# Recognising a mixed polar and apolar surface on a PqqD family protein

A surface that mixes hydrophobic side chains with charges poses a double problem: a binder must cover the former while compensating the latter for any water it displaces. The target here, a PqqD family protein from Hyphomicrobiaceae, presented such a surface across its helices and loops to an antibody Fv. All structures and outcomes described were computed, and none was measured experimentally.

Target sequence: MLHRTVPRQAFGFFTEEMDGESVLFRLGRPKAIHLNETAALIWKLSDGTRSVQDLIDFLKAEYPDAQSDVEVDVERAVADLMRVGALLSTEAKSATP

Starting Fv: VH: DVQLQESGPSLVKPSQTLSLTCSVTGDSITNYKWSWIRKFPGNRLEYMGFVNYNGDAHYNPSLKSRISITRDTSKNQYYLDLNSVTTEDTATYYCANGPGTYWGQGTLVTVSA VL: DIVLTQSPATLSVTPGNSVSLSCRASQSILKLLHWYQQKSHESPRLLIKYATKSVSGIPSRFSGSGSGTDFTLSINSVETEDFGMYFCQQSFSGNRTFGGGTKLEIK

Modelled complex:
Amino acid sequence: MLHRTVPRQAFGFFTEEMDGESVLFRLGRPKAIHLNETAALIWKLSDGTRSVQDLIDFLKAEYPDAQSDVEVDVERAVADLMRVGALLSTEAKSATP
Amino acid sequence: DVQLQESGPSLVKPSQTLSLTCSVTGDSITNYKWSWIRKFPGNRLEYMGFVNYNGDAHYNPSLKSRISITRDTSKNQYYLDLNSVTTEDTATYYCANGPGTYWGQGTLVTVSA
Amino acid sequence: DIVLTQSPATLSVTPGNSVSLSCRASQSILKLLHWYQQKSHESPRLLIKYATKSVSGIPSRFSGSGSGTDFTLSINSVETEDFGMYFCQQSFSGNRTFGGGTKLEIK
Repeated sequence: MLHRTVPRQAFGFFTEEMDGESVLFRLGRPKAIHLNETAALIWKLSDGTRSVQDLIDFLKAEYPDAQSDVEVDVERAVADLMRVGALLSTEAKSATP
Repeated sequence: DVQLQESGPSLVKPSQTLSLTCSVTGDSITNYKWSWIRKFPGNRLEYMGFVNYNGDAHYNPSLKSRISITRDTSKNQYYLDLNSVTTEDTATYYCANGPGTYWGQGTLVTVSA
Repeated sequence: DIVLTQSPATLSVTPGNSVSLSCRASQSILKLLHWYQQKSHESPRLLIKYATKSVSGIPSRFSGSGSGTDFTLSINSVETEDFGMYFCQQSFSGNRTFGGGTKLEIK
């Protein structure tokens, strides 16, 4: 069910490049969150138009030699970013009569 | 084996609303993103928009004020409404799933007085 | 809007020869670029996804390459059923866009 989740960046989080890696911070908070290359791509592409499955499919194409690890890494990165409130999950809408 | 079929009018008058239905069989529409694409005379394709897993729709900015994409999961259908059409909206309209692996056969809609 | 520019607009080829079709993006789209074929009176058919990934049921003579802004669809040993229109499409932005297309025709 996580794979159908459509993550979207929460308001008030920003990224900066530091020493070749991305750092995620929240306005008004002193602590920053380090994003490895995979997590930075997931953050960048989480615009509310792509599911977790879409992110997995893209990253498998990007990292063909590590395909079995990509699924676990994406799931972990999305879960971590959601835990800190940086990504919001959106439930799929249905026609509820 | 997912199948898509467009239905709706083949002729629409200027200023009217073009309304099309895509009927989906072989799987639930809640399992995919669903899009509308059109092909103009002269072989130009335009991605009109899609409805996501969460039911949110995303539209081509050039159409945003005129377009609506909705779905009805109980009928396993999704819809295109395009308001205030002109002759420039004459095209073959396709429904497709998000990955683009399943397409309807297309329906020609002519906008003419 | 991300503009995809396809070249050439028309490509004439003798069956058996190989061809390359170009798609260039106005900004980096990573590998979020997909290739479609559309023959006369048919719906589009997905050939290549994510710039380089093969699609089930598509002949192996179709292959894709590129990343960022410059992408190529290659057809090795063109067959008569390959003639038609070819489009690239990006999914990087929420506003998906198509290229203008390349017509592949018999020489």

HC and LC mark the binder's heavy and light chains; residues with neither prefix belong to the target. Numbering is sequential along each chain. Each variant was compared with its parent, the best design up to that point.

## Variant 1

Glycine stood in place of HC Asn52 and HC Asp56, threonine in place of HC Asn54, and isoleucine in place of LC Leu32. The asparagines had hydrogen-bonded to the Thr49 and Lys93 backbones, the aspartate had paired with Lys93, and the leucine had covered Leu45 and Phe58.

The mutant was expected to bind far less avidly than the parent. No reliable binding mode emerged, perhaps because CDR-H2 had traded polar anchors for flexibility.

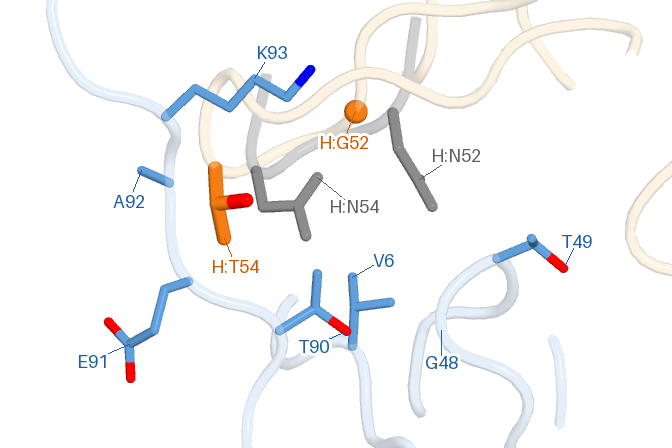
Threonine in place of HC Asn54 and glycine in place of HC Asn52 near Thr49 and Lys93, with old side chains gray, new ones orange and target residues blue. In every panel, a dashed line is a polar contact in that particular model; the text goes by what most predictions agree on, which may be fewer bonds.

## Variant 2

Lysine stood in place of both HC Asn54, which had touched Ala92 and Lys93, and LC Leu32, which had rested on Leu45 and Phe58.

Predicted binding fell sharply. The complex could not be modelled with confidence; a charge against the hydrophobic patch was one plausible cause.

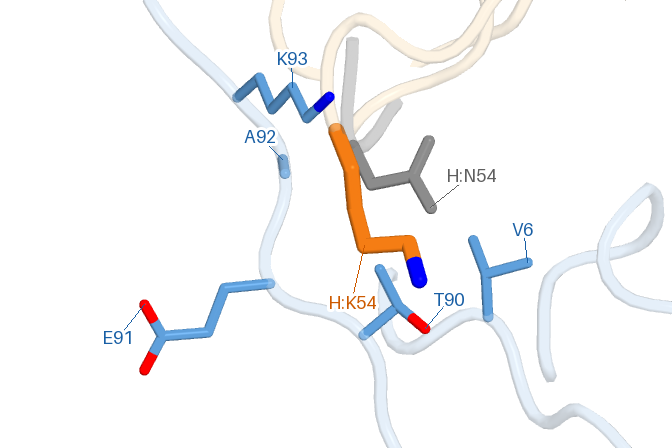
Lysine in place of HC Asn54 near Ala92 and Lys93, overlaid on the parent's pose.

## Variant 3

Asparagine came in place of LC Lys31, which had grazed Phe58 and Glu62, and valine in place of LC Phe92, which had lain against Lys44 and Leu45.

Next to the parent, this variant was predicted to bind far worse. Its placement was uncertain, but valine may have been too short to replace the ring.

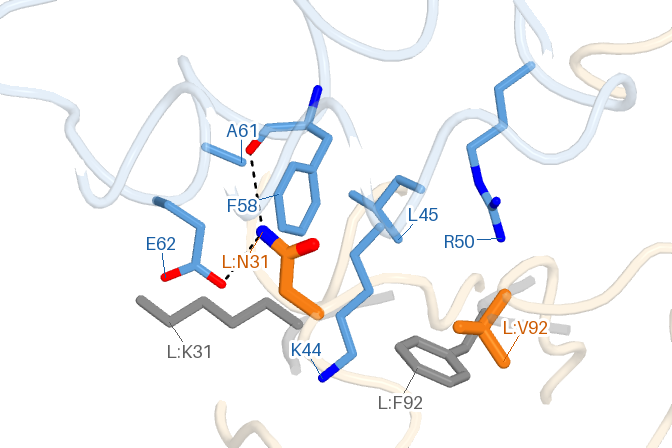
Valine in place of LC Phe92 and asparagine in place of LC Lys31, near Leu45 and Phe58.

## Variant 4

This variant had tyrosine in place of HC Phe50, arginine in place of LC Lys31, phenylalanine in place of LC Tyr50 and asparagine in place of LC Phe92. The lysine had been peripheral, while the rings had respectively touched Thr49, the Asp57–Ala61 stretch, and Lys44 with Leu45.

Computationally, it bound very unfavorably compared with the parent. No dependable structure resulted, leaving lost aromatic packing on Leu45 only a suspect.

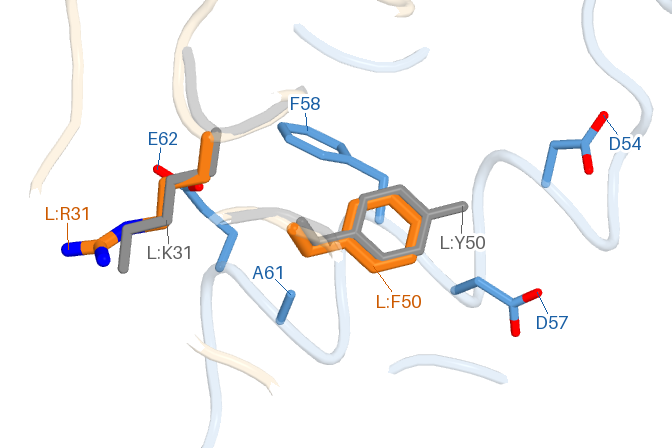
Phenylalanine in place of LC Tyr50 and arginine in place of LC Lys31 near Phe58, overlaid on the parent's pose.

## Variant 5

Arginine stood in place of HC Lys33, which had engaged Asp54 and the Thr49 backbone, and glutamate in place of HC Tyr53, which had leaned on Ser51.

The mutant was expected to bind more avidly, and became the parent. Arginine kept the Asp54 salt bridge, and glutamate hydrogen-bonded to Ser51 despite the nearby negative charge of Asp54. The Thr49 backbone lost its bonds to HC positions 33 and 52, but HC Asn52 reached Val6, and hydrogen bonds joined HC Asn54 to Thr90 and LC Arg96 to Thr49. This rearranged network probably helped, though neither substitution was tested alone.

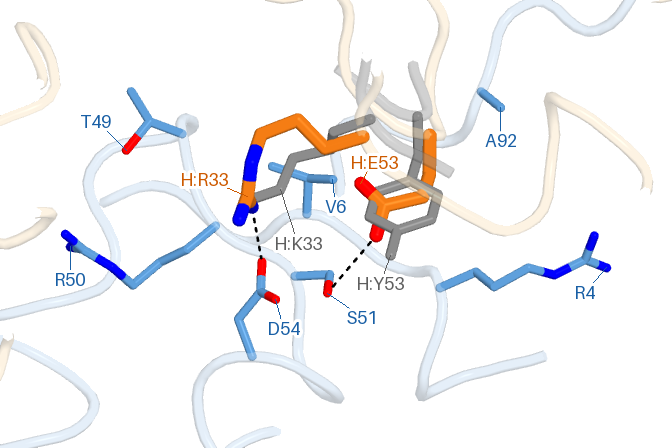
Glutamate in place of HC Tyr53 and arginine in place of HC Lys33, near Ser51 and Asp54.

## Variant 6

Glutamine came in place of HC Arg33, the partner of Asp54, and arginine in place of LC Tyr50, which had covered Asp57, Phe58 and Ala61. Alanine replaced LC Ser91, whose backbone had bonded to Arg50, and leucine replaced the peripheral LC Gly94.

Modelled binding dropped steeply. The Fv sat differently, with LC Arg50 on Glu62 and Tyr63, and LC Leu94 on Arg50 and Asp54. These contacts apparently could not repay the lost salt bridge and ring packing.

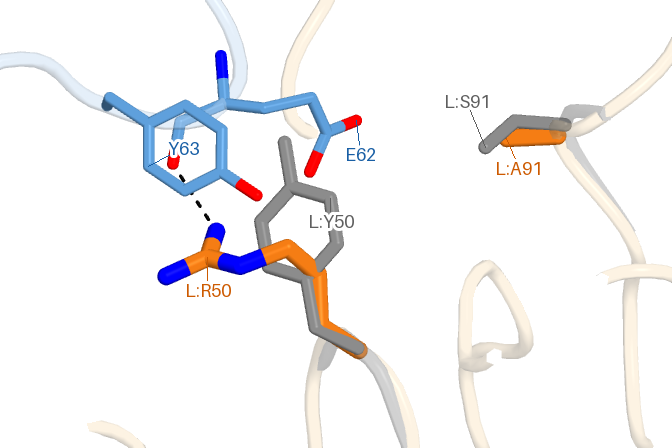
Arginine in place of LC Tyr50 and alanine in place of LC Ser91, with Glu62 and Tyr63 drawn and the parent overlaid on the new pose.

## Variant 7

Tyrosine stood in place of HC Asp56, by now only brushing Thr90 and Lys93, and lysine in place of LC Leu32, on Leu45 and Phe58.

Beside the parent, the variant was predicted to bind much worse. It found no convincing orientation, again suggesting that lysine suited the apolar patch poorly.

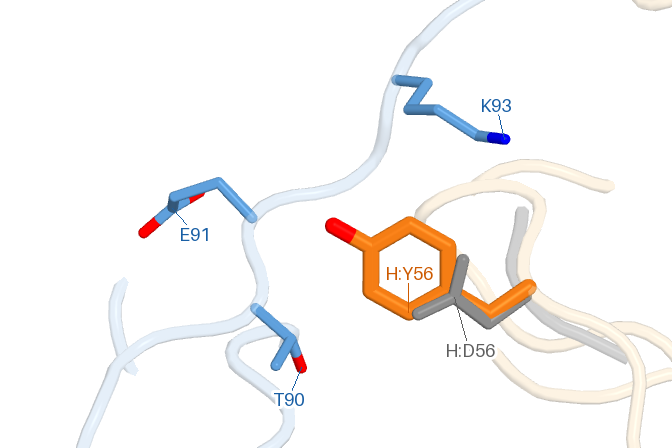
Tyrosine in place of HC Asp56 near Thr90 and Lys93, overlaid on the parent's pose.

## Variant 8

Aspartate came in place of HC Thr30 and serine in place of HC Asn31, which had respectively grazed and hydrogen-bonded to Arg4. Histidine replaced HC Asn52, against Val6 and Gly48, and glycine replaced LC Phe92, against Lys44 and Leu45.

In the calculations, it compared very unfavorably with the parent. The HC Asp30 backbone bonded to Arg4 and HC His52 touched Val6 and Thr49, but HC Ser31 and LC Gly92 scarcely reached the target. Uncovering Leu45 probably contributed.

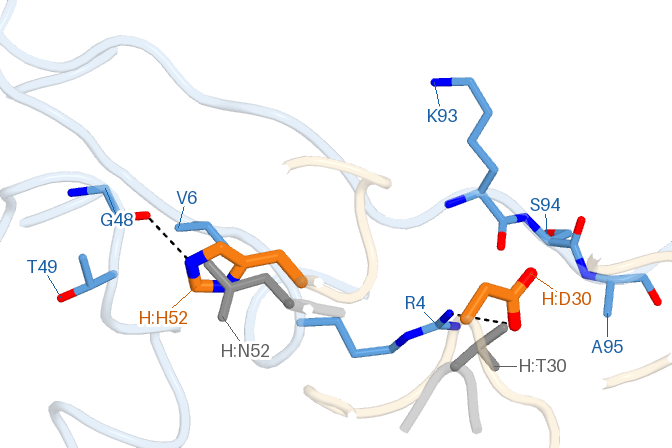
Histidine in place of HC Asn52 and aspartate in place of HC Thr30, near Arg4, Val6 and Thr49.

## Variant 9

Lysine returned in place of HC Arg33, opposite Asp54, with leucine in place of LC Gly94, which had skimmed Asp47 and Thr49.

The mutant was expected to bind far less avidly than the parent. Lysine kept the salt bridge and leucine met Thr49, but contacts with Val6, Gly48 and Lys44 were lost elsewhere. The added bulk may have displaced neighbouring loops.

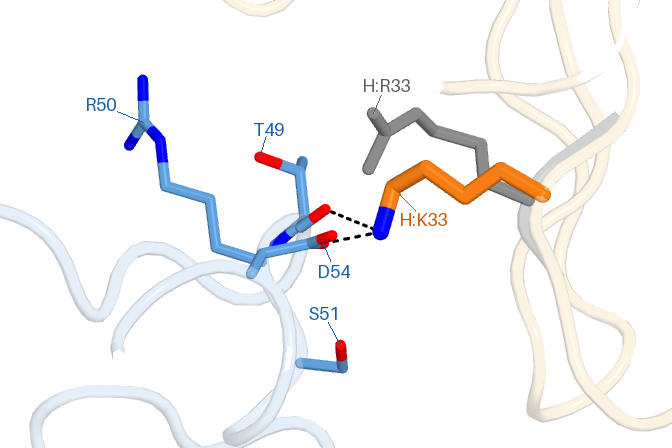
Lysine in place of HC Arg33, near Thr49 and Asp54.

## Variant 10

Lysine again stood in place of HC Arg33, the Asp54 partner, now with valine in place of HC Phe50, which had rested on Thr49.

Predicted binding went down greatly. The salt bridge survived, but valine made no lasting contact, and interactions with Val6, Thr90 and Leu45 lapsed. The ring may have supported the surrounding site.

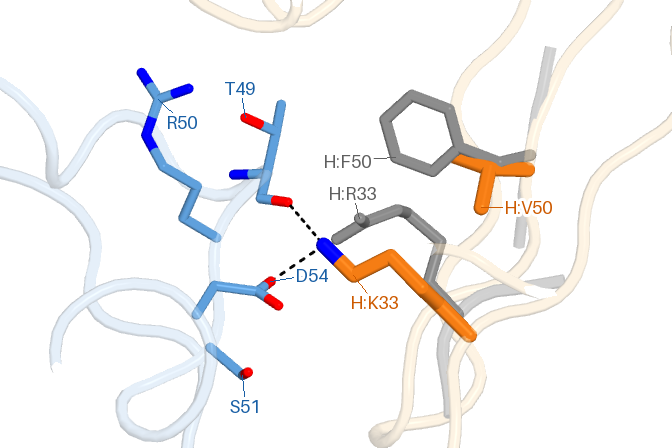
Lysine in place of HC Arg33 and valine in place of HC Phe50, near Thr49 and Asp54.

## Variant 11

Lysine came in place of LC Tyr50 and methionine in place of LC Phe92, the rings lying over Phe58 and Leu45 respectively.

Next to the parent, the variant bound far worse in the model. No trustworthy complex formed; flexible chains were probably poor substitutes for flat aromatic faces.

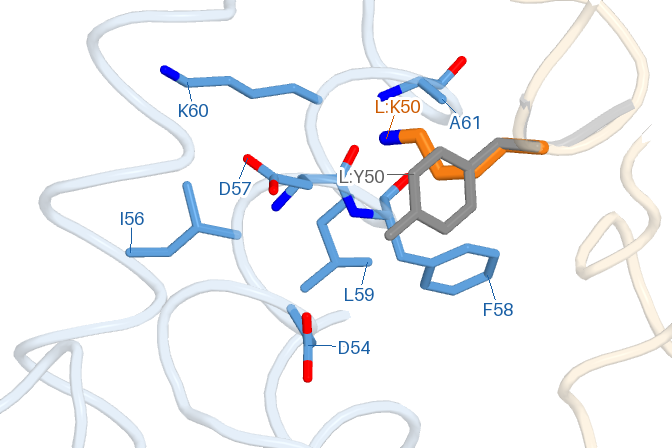
Lysine in place of LC Tyr50 near Asp57, Phe58 and Ala61, overlaid on the parent's pose.

## Variant 12

Isoleucine stood in place of HC Thr30, which had grazed Arg4, and lysine in place of HC Arg33, paired with Asp54. Asparagine replaced HC His58, against Gly48 and Thr49, and histidine replaced LC Lys53, against Ala61.

Computationally, this binder compared favorably with the parent, and all four substitutions were carried forward. LC His53 added a hydrogen bond to the Ala61 backbone, HC Lys33 and HC Asn58 held Asp54 and Thr49, and HC Ile30 made no persistent contact. Elsewhere, HC Asn52 regained the Thr49 backbone and packing grew at Arg4 and Ala92, while HC Phe50 eased off Thr49, LC Leu32 left Leu45 and HC Asn54 lost a bond to Thr90. The new backbone bonds may have tipped the balance, but no substitution was isolated.

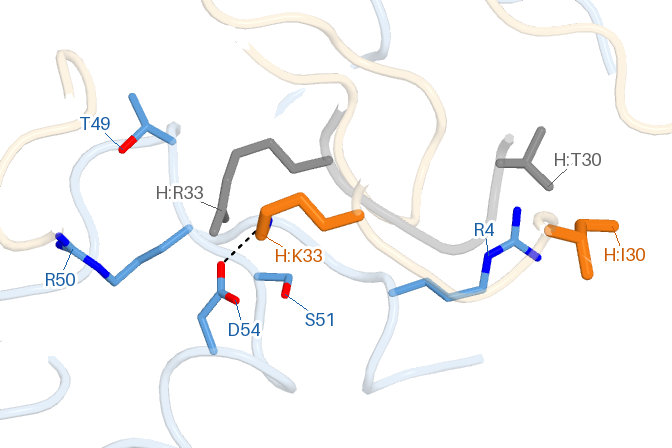
Lysine in place of HC Arg33 and isoleucine in place of HC Thr30, near Arg4 and Asp54.

## Variant 13

Serine came in place of HC Asn31 and HC Asn54, and tyrosine in place of HC Asn52; these had hydrogen-bonded to Arg4, Thr90 and Thr49 respectively. Aspartate replaced LC Phe92, on Lys44 and Leu45.

The mutant was expected to bind much less avidly than the parent. Its geometry remained unresolved, though losing three amides and setting a charge beside Leu45 could each have been costly.

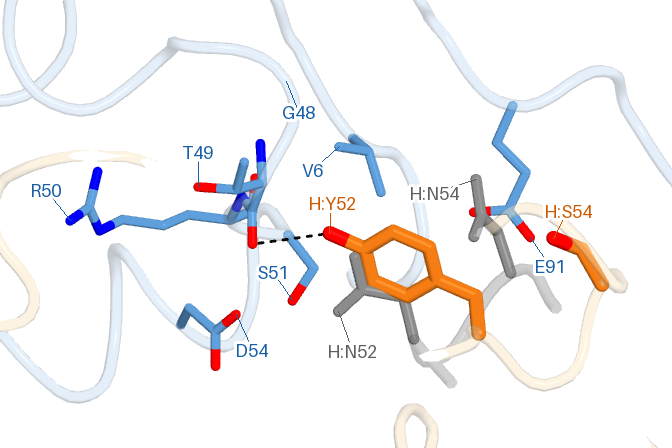
Tyrosine in place of HC Asn52 and serine in place of HC Asn54, near Val6 and Thr49.

## Variant 14

Phenylalanine stood in place of HC Lys33, paired with Asp54, and serine in place of HC Asn58, which had touched Thr49.

Computed binding fell markedly. No secure pose was found, plausibly because Asp54 had lost its countercharge.

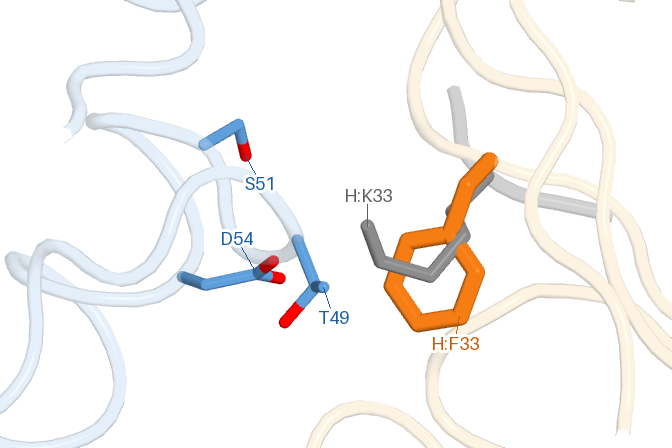
Phenylalanine in place of HC Lys33 near Asp54, overlaid on the parent's pose.

## Variant 15

This variant had glycine in place of HC Phe50, tyrosine in place of HC Gly55, arginine in place of LC Lys31 and alanine in place of LC Ser93. The originals had only brushed Thr49, Ala92, Phe58 with Glu62, and Arg50, respectively.

Relative to the parent, it was predicted to bind far worse. It could not be placed reliably, and such light contacts did not explain the loss; altered loop shape was a possibility.

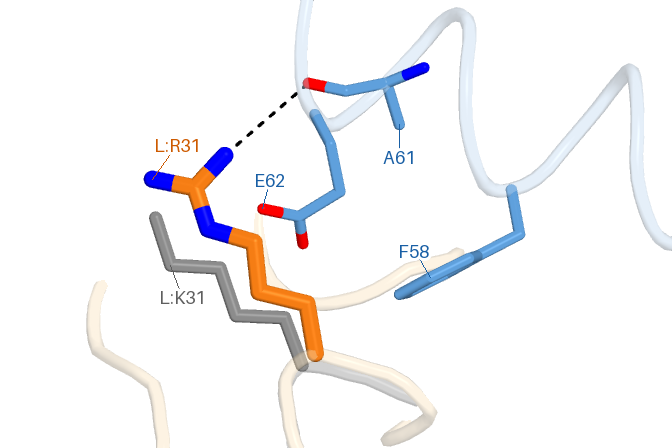
Arginine in place of LC Lys31, near Phe58 and Glu62.

## Variant 16

Histidine came in place of HC Lys33, the Asp54 partner, and phenylalanine in place of LC His53, bonded to the Ala61 backbone.

In the model, it bound very unfavorably compared with the parent. HC His33 hardly reached Asp54, and LC Phe53 touched Ala61 without a hydrogen bond. Bonds to Arg4 and Thr49 also vanished, and LC Arg96 lay near the like-charged Arg50. Histidine was probably too short and too weakly basic to replace lysine.

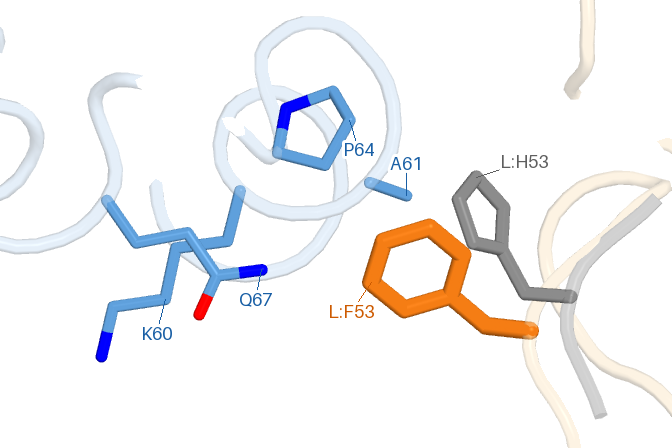
Phenylalanine in place of LC His53, near Lys60 and Ala61.

## What the target asked of a binder

Variant 12 was the best design, predicted to bind far better than the start. It differed from the start by HC Ile30, HC Glu53, HC Asn58 and LC His53.

Final Fv: VH: DVQLQESGPSLVKPSQTLSLTCSVTGDSIINYKWSWIRKFPGNRLEYMGFVNENGDANYNPSLKSRISITRDTSKNQYYLDLNSVTTEDTATYYCANGPGTYWGQGTLVTVSA VL: DIVLTQSPATLSVTPGNSVSLSCRASQSILKLLHWYQQKSHESPRLLIKYATHSVSGIPSRFSGSGSGTDFTLSINSVETEDFGMYFCQQSFSGNRTFGGGTKLEIK

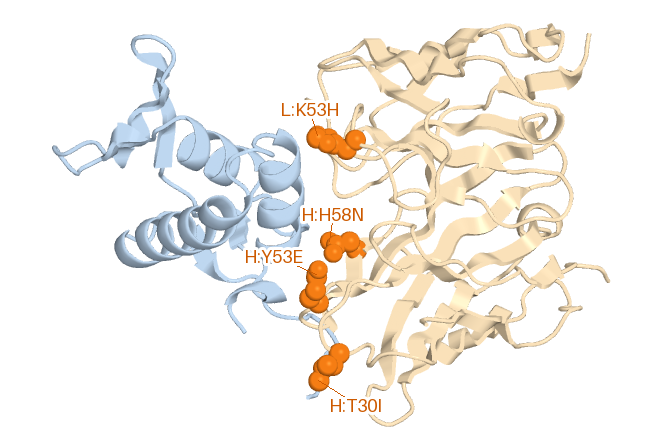
The final complex, with the target pale blue, the binder pale orange and side chains that differ from the start as orange spheres.

The predictions favored a largely polar heavy-chain surface: lysine or arginine at HC position 33 for Asp54, a hydrogen-bond acceptor at HC 53 for Ser51, asparagines at HC 31, 52 and 54 for Arg4 and exposed backbone, and HC Asp56 for Lys93. On the light chain they favored LC Leu30, LC Leu32 and LC Tyr50 around Phe58, LC Phe92 over Lys44 and Leu45, CDR-L3 backbone bonds to Arg50, and a hydrogen-bond donor at LC 53 for Ala61.

They disfavored designs with a neutral residue at HC 33, lysine at LC 32, leucine at LC 94, or no aromatic ring at HC 50, LC 50 or LC 92. Because substitutions always came in groups, each of these preferences remained an inference.